# A nanobody at the surface of a CarD-like protein

Our target was a CarD-like/TRCF RNAP-interacting domain-containing protein from Clostridia.

Target sequence: MFEIGDKVVYGVVGVCEVENIDTPPIKGISGDYYFLQPVFDSKGIIYSPVDSNKVMIRSIMTVKECDKLKERARNCKKDGELSEKVTPMQYDEHMKSQDALKLMHLIRALYVIKNERAKDLRKMKSADSRMLLAARKLLYGEFAAVYNQTFDEVAEEMDAFLSVD

Starting nanobody, numbered sequentially along the chain: QVQLVETGGGLVQAGGSLRLSCVASGGTSDLKIMGWFRQAPGKERDFVAGILLINDPTYYQDSVKGRFTISRDNAKNTVYLQMNSLKPEDTAVYYCKANRGYDFLGPSDGDVWGRGTLVTVSS

All the structures and binding effects here came from computation, and none was measured.

## CDR2 and the CDR3 loop

In the first mutant, the binder was altered by Thr58Gln, and its predicted grip on the target stayed about as it was. In CDR2, Thr58 had made a hydrogen bond to the target's Lys54, which the longer glutamine only grazed. Meanwhile, the binder's Asn55 gained a hydrogen bond to the backbone of target Val12, perhaps offsetting the loss. The starting design remained our baseline, the best design so far.

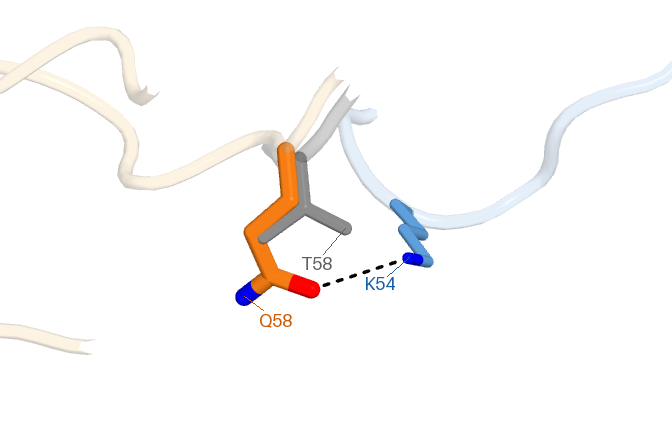
Thr58Gln beside target Lys54, with the old side chain in gray, the new one in orange and the target residue in blue. These views use one predicted model apiece and draw its polar contacts as dashes; the text follows the consensus of the predictions, so the two can differ.

The binder bearing Leu105Phe, in CDR3, was predicted to engage the target more tightly than the baseline did. Both side chains lay against the target's Pro24, Ile26 and Tyr47. With the partners unchanged, we can infer that a broad, flat ring fitted this largely nonpolar patch better than leucine had. Phe105 was carried forward.

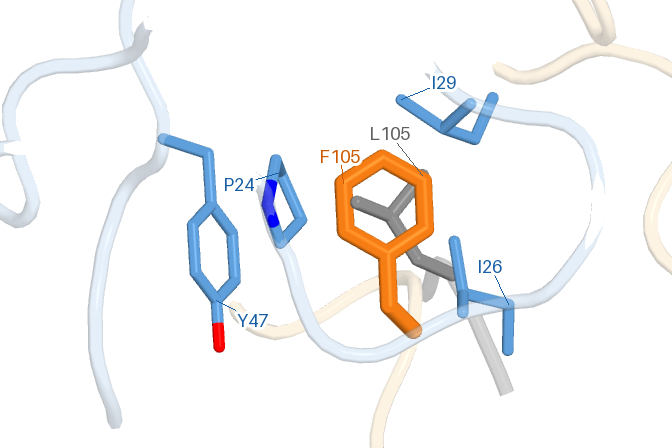
Leu105Phe with target Pro24, Ile26, Ile29 and Tyr47.

Given Tyr59Trp, Arg100Ser, Gly101Pro and Phe105Leu together, predicted binding dropped steeply. In the baseline, Tyr59 of CDR2 had rested against target Tyr33 and Tyr47, while Arg100 and Gly101 of CDR3 had brushed target Lys43. The mutant could not be placed reliably on the target, so its contacts were unknown. It did undo the favorable phenylalanine, but no single substitution could take the blame, and the set was discarded.

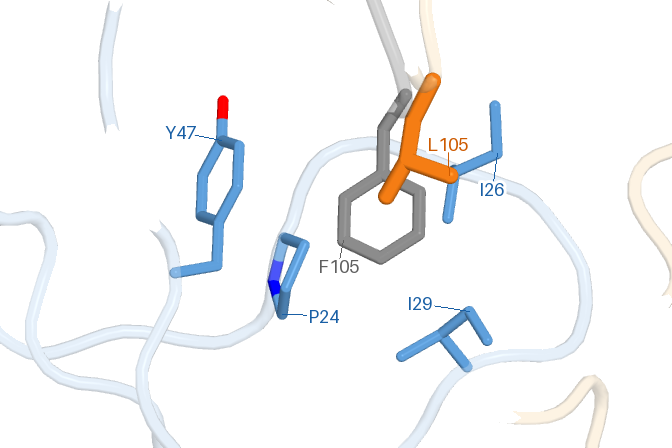
Phe105Leu, with the mutant laid onto the earlier design's pose, near target Pro24, Ile26, Ile29 and Tyr47.

With Tyr59Trp alone, the binder likely ranked below the baseline. Tyrosine had done two jobs here, packing against the target's Tyr33 and Tyr47 and hydrogen bonding to the Tyr47 backbone. Tryptophan kept a bond to that backbone but lost the packing. Its larger ring system probably could not satisfy both needs at once, and Tyr59 stayed.

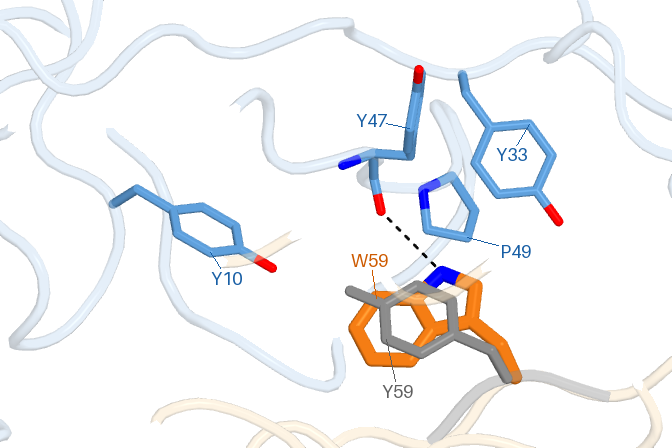
Tyr59Trp among target Tyr10, Tyr33, Tyr47 and Pro49.

Engineered together into the baseline, Asn55Ser, Tyr59Trp, Tyr102Trp and Phe105Tyr greatly loosened predicted binding. Look at what the binder's Tyr102 had been doing: it lay against target Val13, Pro38, Lys43 and Ile46, hydrogen bonded to Asp41, and paired its backbone with that of Lys43. This mutant enlarged that residue and the aromatics at 59 and 105, while shortening Asn55, a neighbor of target Val55. Crowding was a plausible cause, but no trustworthy arrangement of the complex emerged to show it. None of the substitutions was kept.

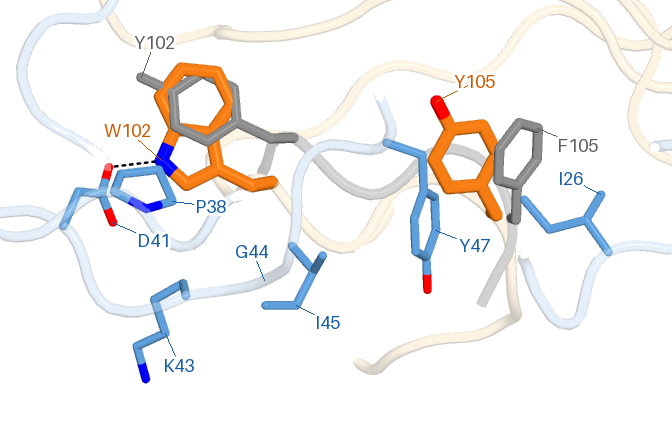
Tyr102Trp and Phe105Tyr with target Ile26, Pro38, Asp41, Lys43 and Tyr47.

## Around the target's Val55 and Tyr47

With Asn55Lys, in CDR2, the binder was predicted to grip the target far worse. Asparagine had leaned on target Val55, whereas lysine found no lasting partner. Over in CDR3, Tyr102 also lost its hydrogen bond to target Asp41. A long, positively charged side chain may have been a poor match for this spot, although the contacts hardly explained so large a loss. Asn55 was retained.

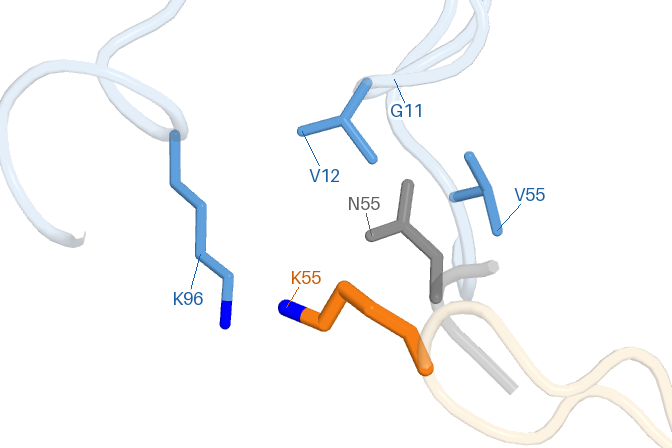
Asn55Lys near target Gly11, Val12, Val55 and Lys96.

Next the binder was altered by Tyr59Phe, and its modelled grip loosened. Removing the hydroxyl took away the hydrogen bond to the backbone of target Tyr47. The ring also gave up target Tyr33 and Tyr47 and met Pro49 instead. This suggested that the hydroxyl helped hold the ring in place, so that being aromatic was not enough. The baseline kept its tyrosine.

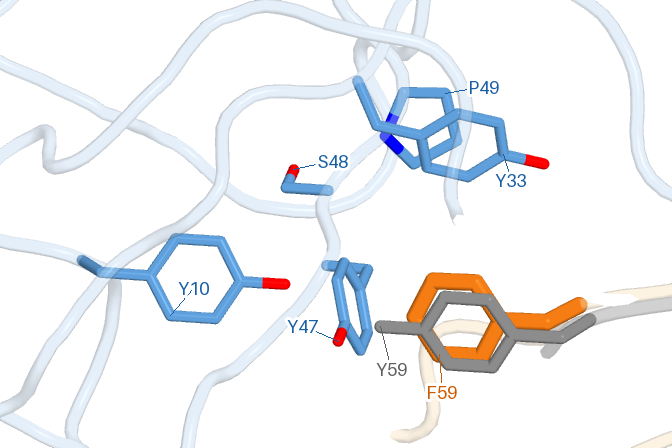
Tyr59Phe with target Tyr10, Tyr33, Tyr47, Ser48 and Pro49.

The mutant bearing Asp103Arg was computed to engage the target far less tightly than the baseline did. Asp103, in CDR3, had sat against target Tyr47, and with arginine there was no dependable binding geometry to inspect. The substitution both reversed the charge and added considerable length, and either might have disturbed the loop's fit. It was not carried forward.

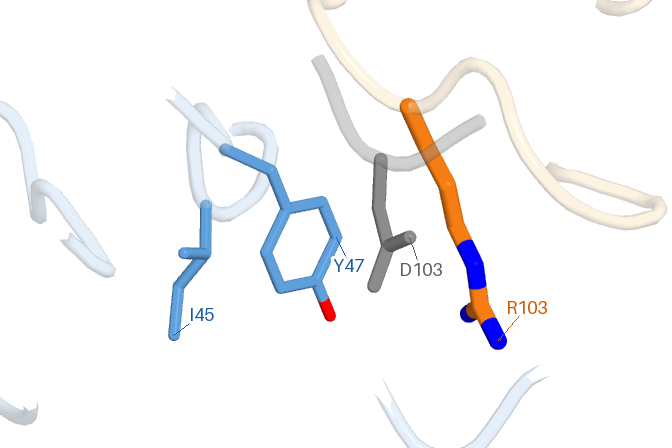
Asp103Arg beside target Ile45 and Tyr47.

Given Phe104Ile, one residue along in CDR3, predicted binding rose. The phenylalanine had made no consistent contact with the target, and isoleucine only skimmed target Tyr47. Its neighbor Phe105, however, gained packing against target Tyr33. The benefit may therefore have been indirect, with a smaller, branched side chain helping the loop present the ring next door. Ile104 joined the baseline.

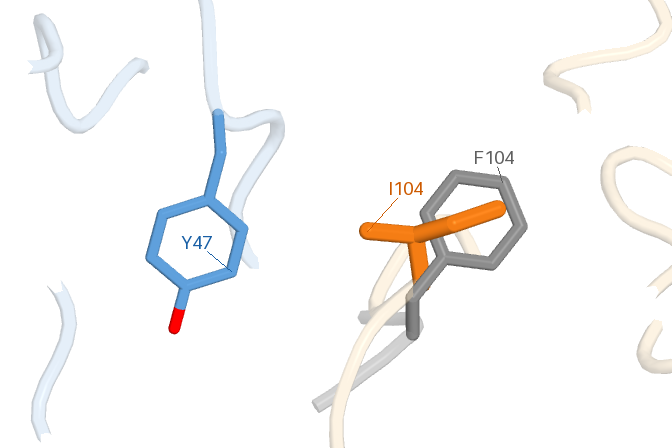
Phe104Ile beside target Tyr47.

## The loops facing target Val12 and Lys43

With Ile54Ala, the mutant likely ranked alongside the baseline as a binder. Ile54 of CDR2 had covered target Val12 and Val13, which alanine could scarcely reach. The binder's Tyr102 lost its bond to target Asp41 and its packing against Lys43, and Phe105 lost touch with target Tyr33. In return, binder Asn55 gained a hydrogen bond to the target's Val12 backbone. The contacts did not readily explain why so much change cost so little. Ile54 stayed.

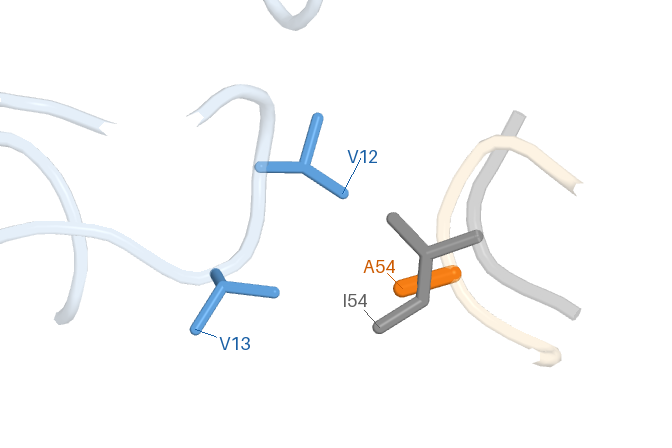
Ile54Ala facing target Val12 and Val13.

Introduced into the baseline, Asn99Asp roughly preserved predicted binding. Neither residue at this CDR3 position kept up any contact with the target, which may be why the new charge was tolerated. A salt bridge did appear between the binder's framework Asp46 and target Lys27, but it brought no evident advantage. The baseline was unchanged.

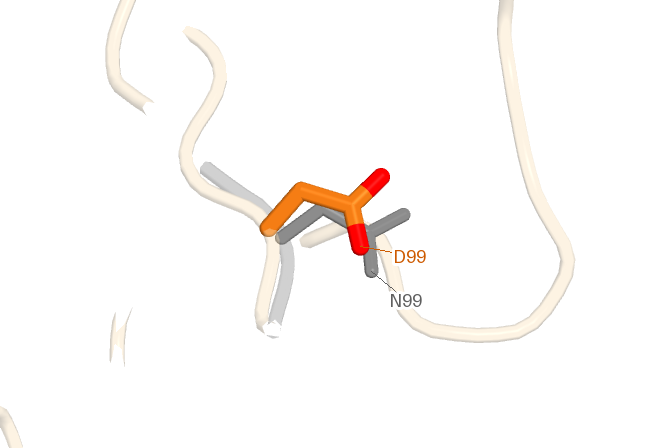
Asn99Asp, with no target residue close enough to be drawn.

With Leu52Val, Pro57Val, Arg100Gln and Gly101Gln, the binder was predicted to grip the target better. In CDR2, shortening Leu52 gave up its contact with target Tyr10, and Val57 only brushed target Tyr10 and Val55, where proline had pressed against Val55. In CDR3, position 100 lost its faint touch on target Lys43, while Gln101 settled against that lysine, which glycine had merely grazed.

Elsewhere, binder Asp46 formed the salt bridge to target Lys27, Tyr102 reached target Ser42, and Asp103 met target Gly44. Against that, binder Ile54 left target Val13, Tyr59 left target Tyr33, and Tyr102 lost its bond to target Asp41. A better seated CDR3 may have outweighed a lighter CDR2 contact, but the credit belonged to the group, and all four substitutions entered the baseline.

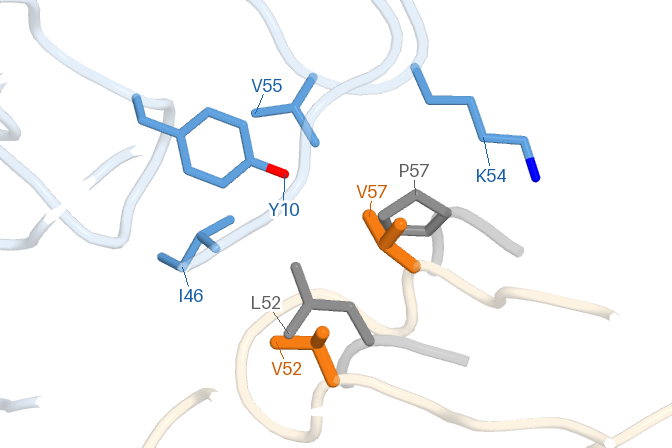
Pro57Val and Leu52Val with target Tyr10, Ile46, Lys54 and Val55.

The binder was then altered by Asn55Asp, Val57Pro, Gln101Gly and Gly106Thr, and its expected grip weakened. In CDR2, light touches became firmer, with Asp55 against target Val12 and Val55 and Pro57 against Val55, while Tyr59 regained target Tyr33. In CDR3, Gly101 hardly reached target Lys43, Thr106 lost glycine's slight contact with target Ile26, and Tyr102 left target Ser42. The salt bridge to target Lys27 also went. Again CDR3 seemed to count for more than extra CDR2 packing, though the substitutions could not be separated. The set was dropped.

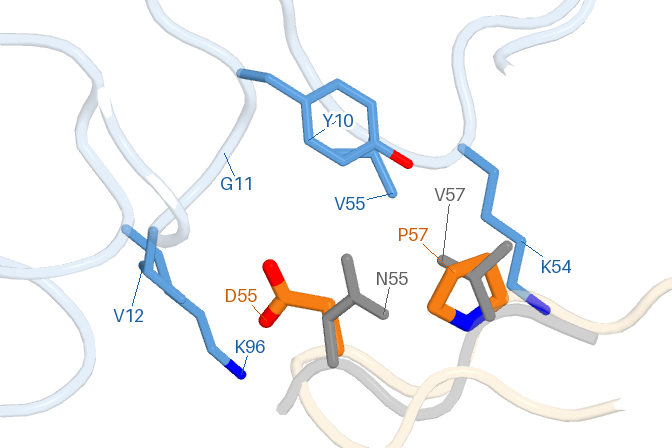
Asn55Asp and Val57Pro near target Tyr10, Val12, Lys54, Val55 and Lys96.

## Along the target's Ile26, Lys43 and Tyr47

The binder bearing Phe105Val was predicted to hold the target far less tightly than the baseline did. In this baseline, the ring spanned target Pro24, Ile26, Ile29 and Tyr47, and valine reached only Ile26. Binder Tyr102 also lost target Ser42. The binder's Phe47, Val57 and Tyr59 picked up packing against target Ile26, Val55 and Tyr33, respectively, but these scattered gains apparently could not replace a ring that bridged the patch. Phe105 stayed.

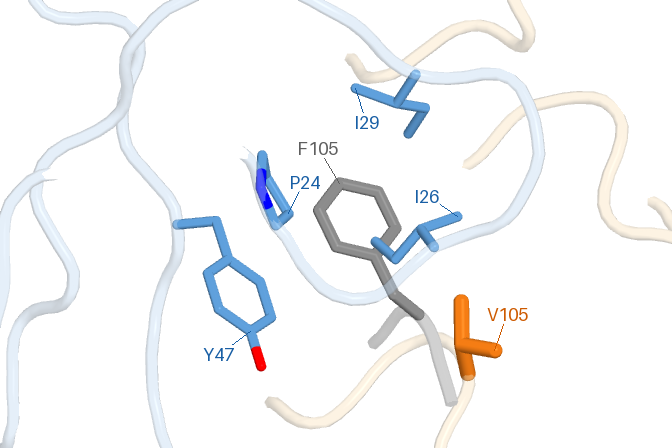
Phe105Val with target Pro24, Ile26, Ile29 and Tyr47.

Given Gln101Ser, computed binding stayed about level. Serine lay against target Lys43, as glutamine had, and nothing changed elsewhere. A short polar side chain thus seemed sufficient, with no particular need for glutamine's length or its amide. The baseline kept Gln101.

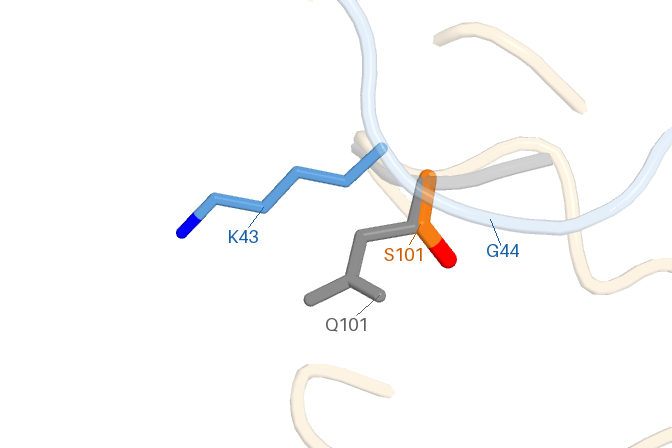
Gln101Ser beside target Lys43 and Gly44.

With Tyr59Val, the binder likely ranked far below the baseline. Valine touched target Tyr33, but lost both the packing against target Tyr47 and the hydrogen bond to its backbone. A new contact between framework Asp62 and target Ile29 did not make up for it. Recall that tryptophan and phenylalanine had also fallen short here. Valine, with neither a ring nor a side-chain donor, presumably supplied even less of what the site needed, and it was rejected.

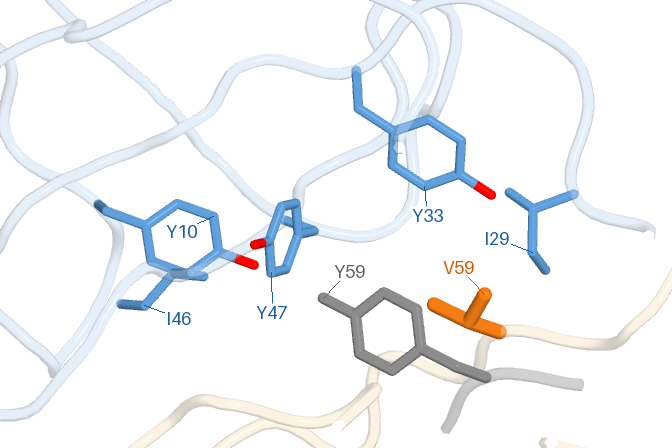
Tyr59Val among target Tyr10, Ile29, Tyr33, Ile46 and Tyr47.

Built into the baseline, Gly106Ser sharply loosened predicted binding. Locally, it only traded a glancing contact with target Ile26 for one with Pro25. Further back in CDR3, though, Tyr102 lost target Pro38 and Ser42, and Asp103 lost target Gly44. New packing by binder Phe47, Tyr59 and Asp62 did not compensate. Glycine allows backbone shapes that other residues resist, and the loop may have relied on one. The earlier mutant containing Thr106 fitted that idea without proving it. Gly106 was retained.

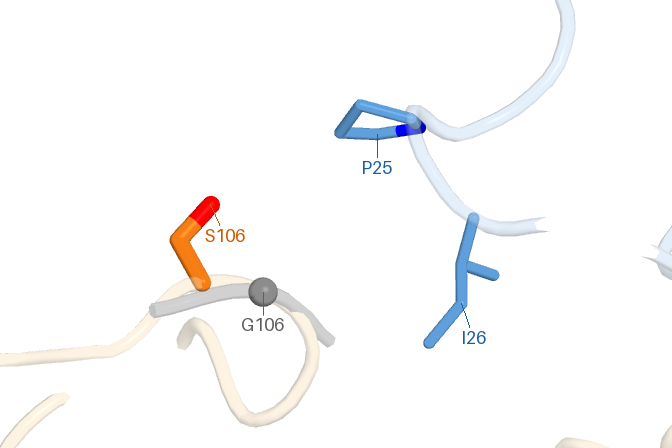
Gly106Ser near target Pro25 and Ile26.

With Phe105Ile, the binder was expected to grip the target far worse. Isoleucine kept target Ile26 and Tyr47 and added Pro25, but lost Pro24 and Ile29. Binder Tyr102 also left target Val13, and Asp103 lost both target Gly44 and its hydrogen bond to the Ile45 backbone. Framework gains at Phe47 and Asp62 were not enough. Like valine, isoleucine branches right beside the backbone, and that shape may have unsettled the loop despite being suitably nonpolar. The baseline stood.

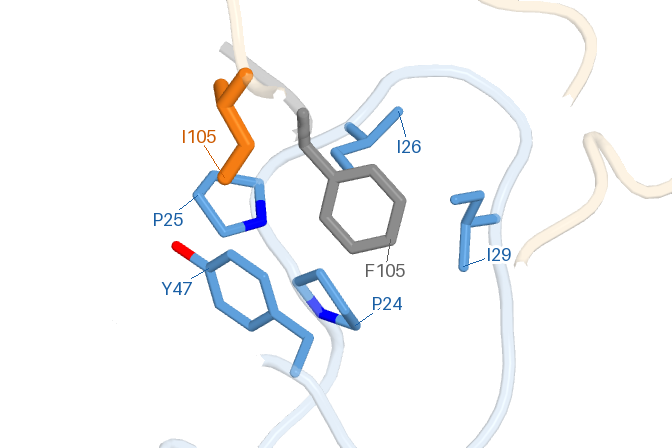
Phe105Ile with target Pro24, Pro25, Ile26, Ile29 and Tyr47.

## The whole interface

The best design overall carried Leu52Val, Pro57Val, Arg100Gln, Gly101Gln, Phe104Ile and Leu105Phe. It was predicted to bind far better than the starting nanobody, and its interface was modelled with confidence.

Final sequence: QVQLVETGGGLVQAGGSLRLSCVASGGTSDLKIMGWFRQAPGKERDFVAGIVLINDVTYYQDSVKGRFTISRDNAKNTVYLQMNSLKPEDTAVYYCKANQQYDIFGPSDGDVWGRGTLVTVSS

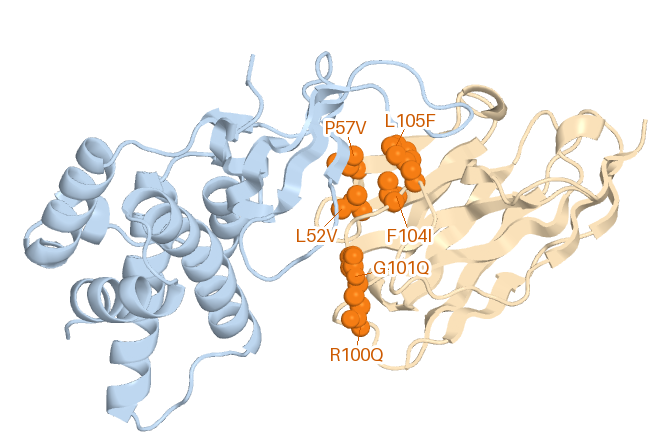
The whole final complex, with the target in pale blue, the binder in pale orange and the side chains that differ from the start as orange spheres.

So what did this target want from a binder? The predictions favored an interface built on aromatic side chains. Position 105 did best with phenylalanine, spread across target Pro24, Ile26, Ile29 and Tyr47. Position 59 did best with tyrosine, which both packed against target Tyr47 and bonded to its backbone. Tyr102, never changed alone, lay against target Val13, Pro38, Ser42 and Ile46 and paired with the Lys43 backbone.

Around those rings, the predictions favored Asp103 against target Gly44 and Ile45, isoleucine over phenylalanine at 104, and glycine at 106. Either glutamine or serine served at 101, and the substitutions tried at 54, 58 and 99 made little difference. The framework, which was never varied, contributed too: Asp46 paired with target Lys27, while Phe47, Gln61 and Asp62 met the target loop from Gly28 to Ser30.

The predictions argued against replacing Tyr59, even with another aromatic, and against aliphatic residues at 105, lysine at 55, arginine at 103 and serine at 106. Above all, they favored keeping CDR3 well seated over collecting extra contacts elsewhere.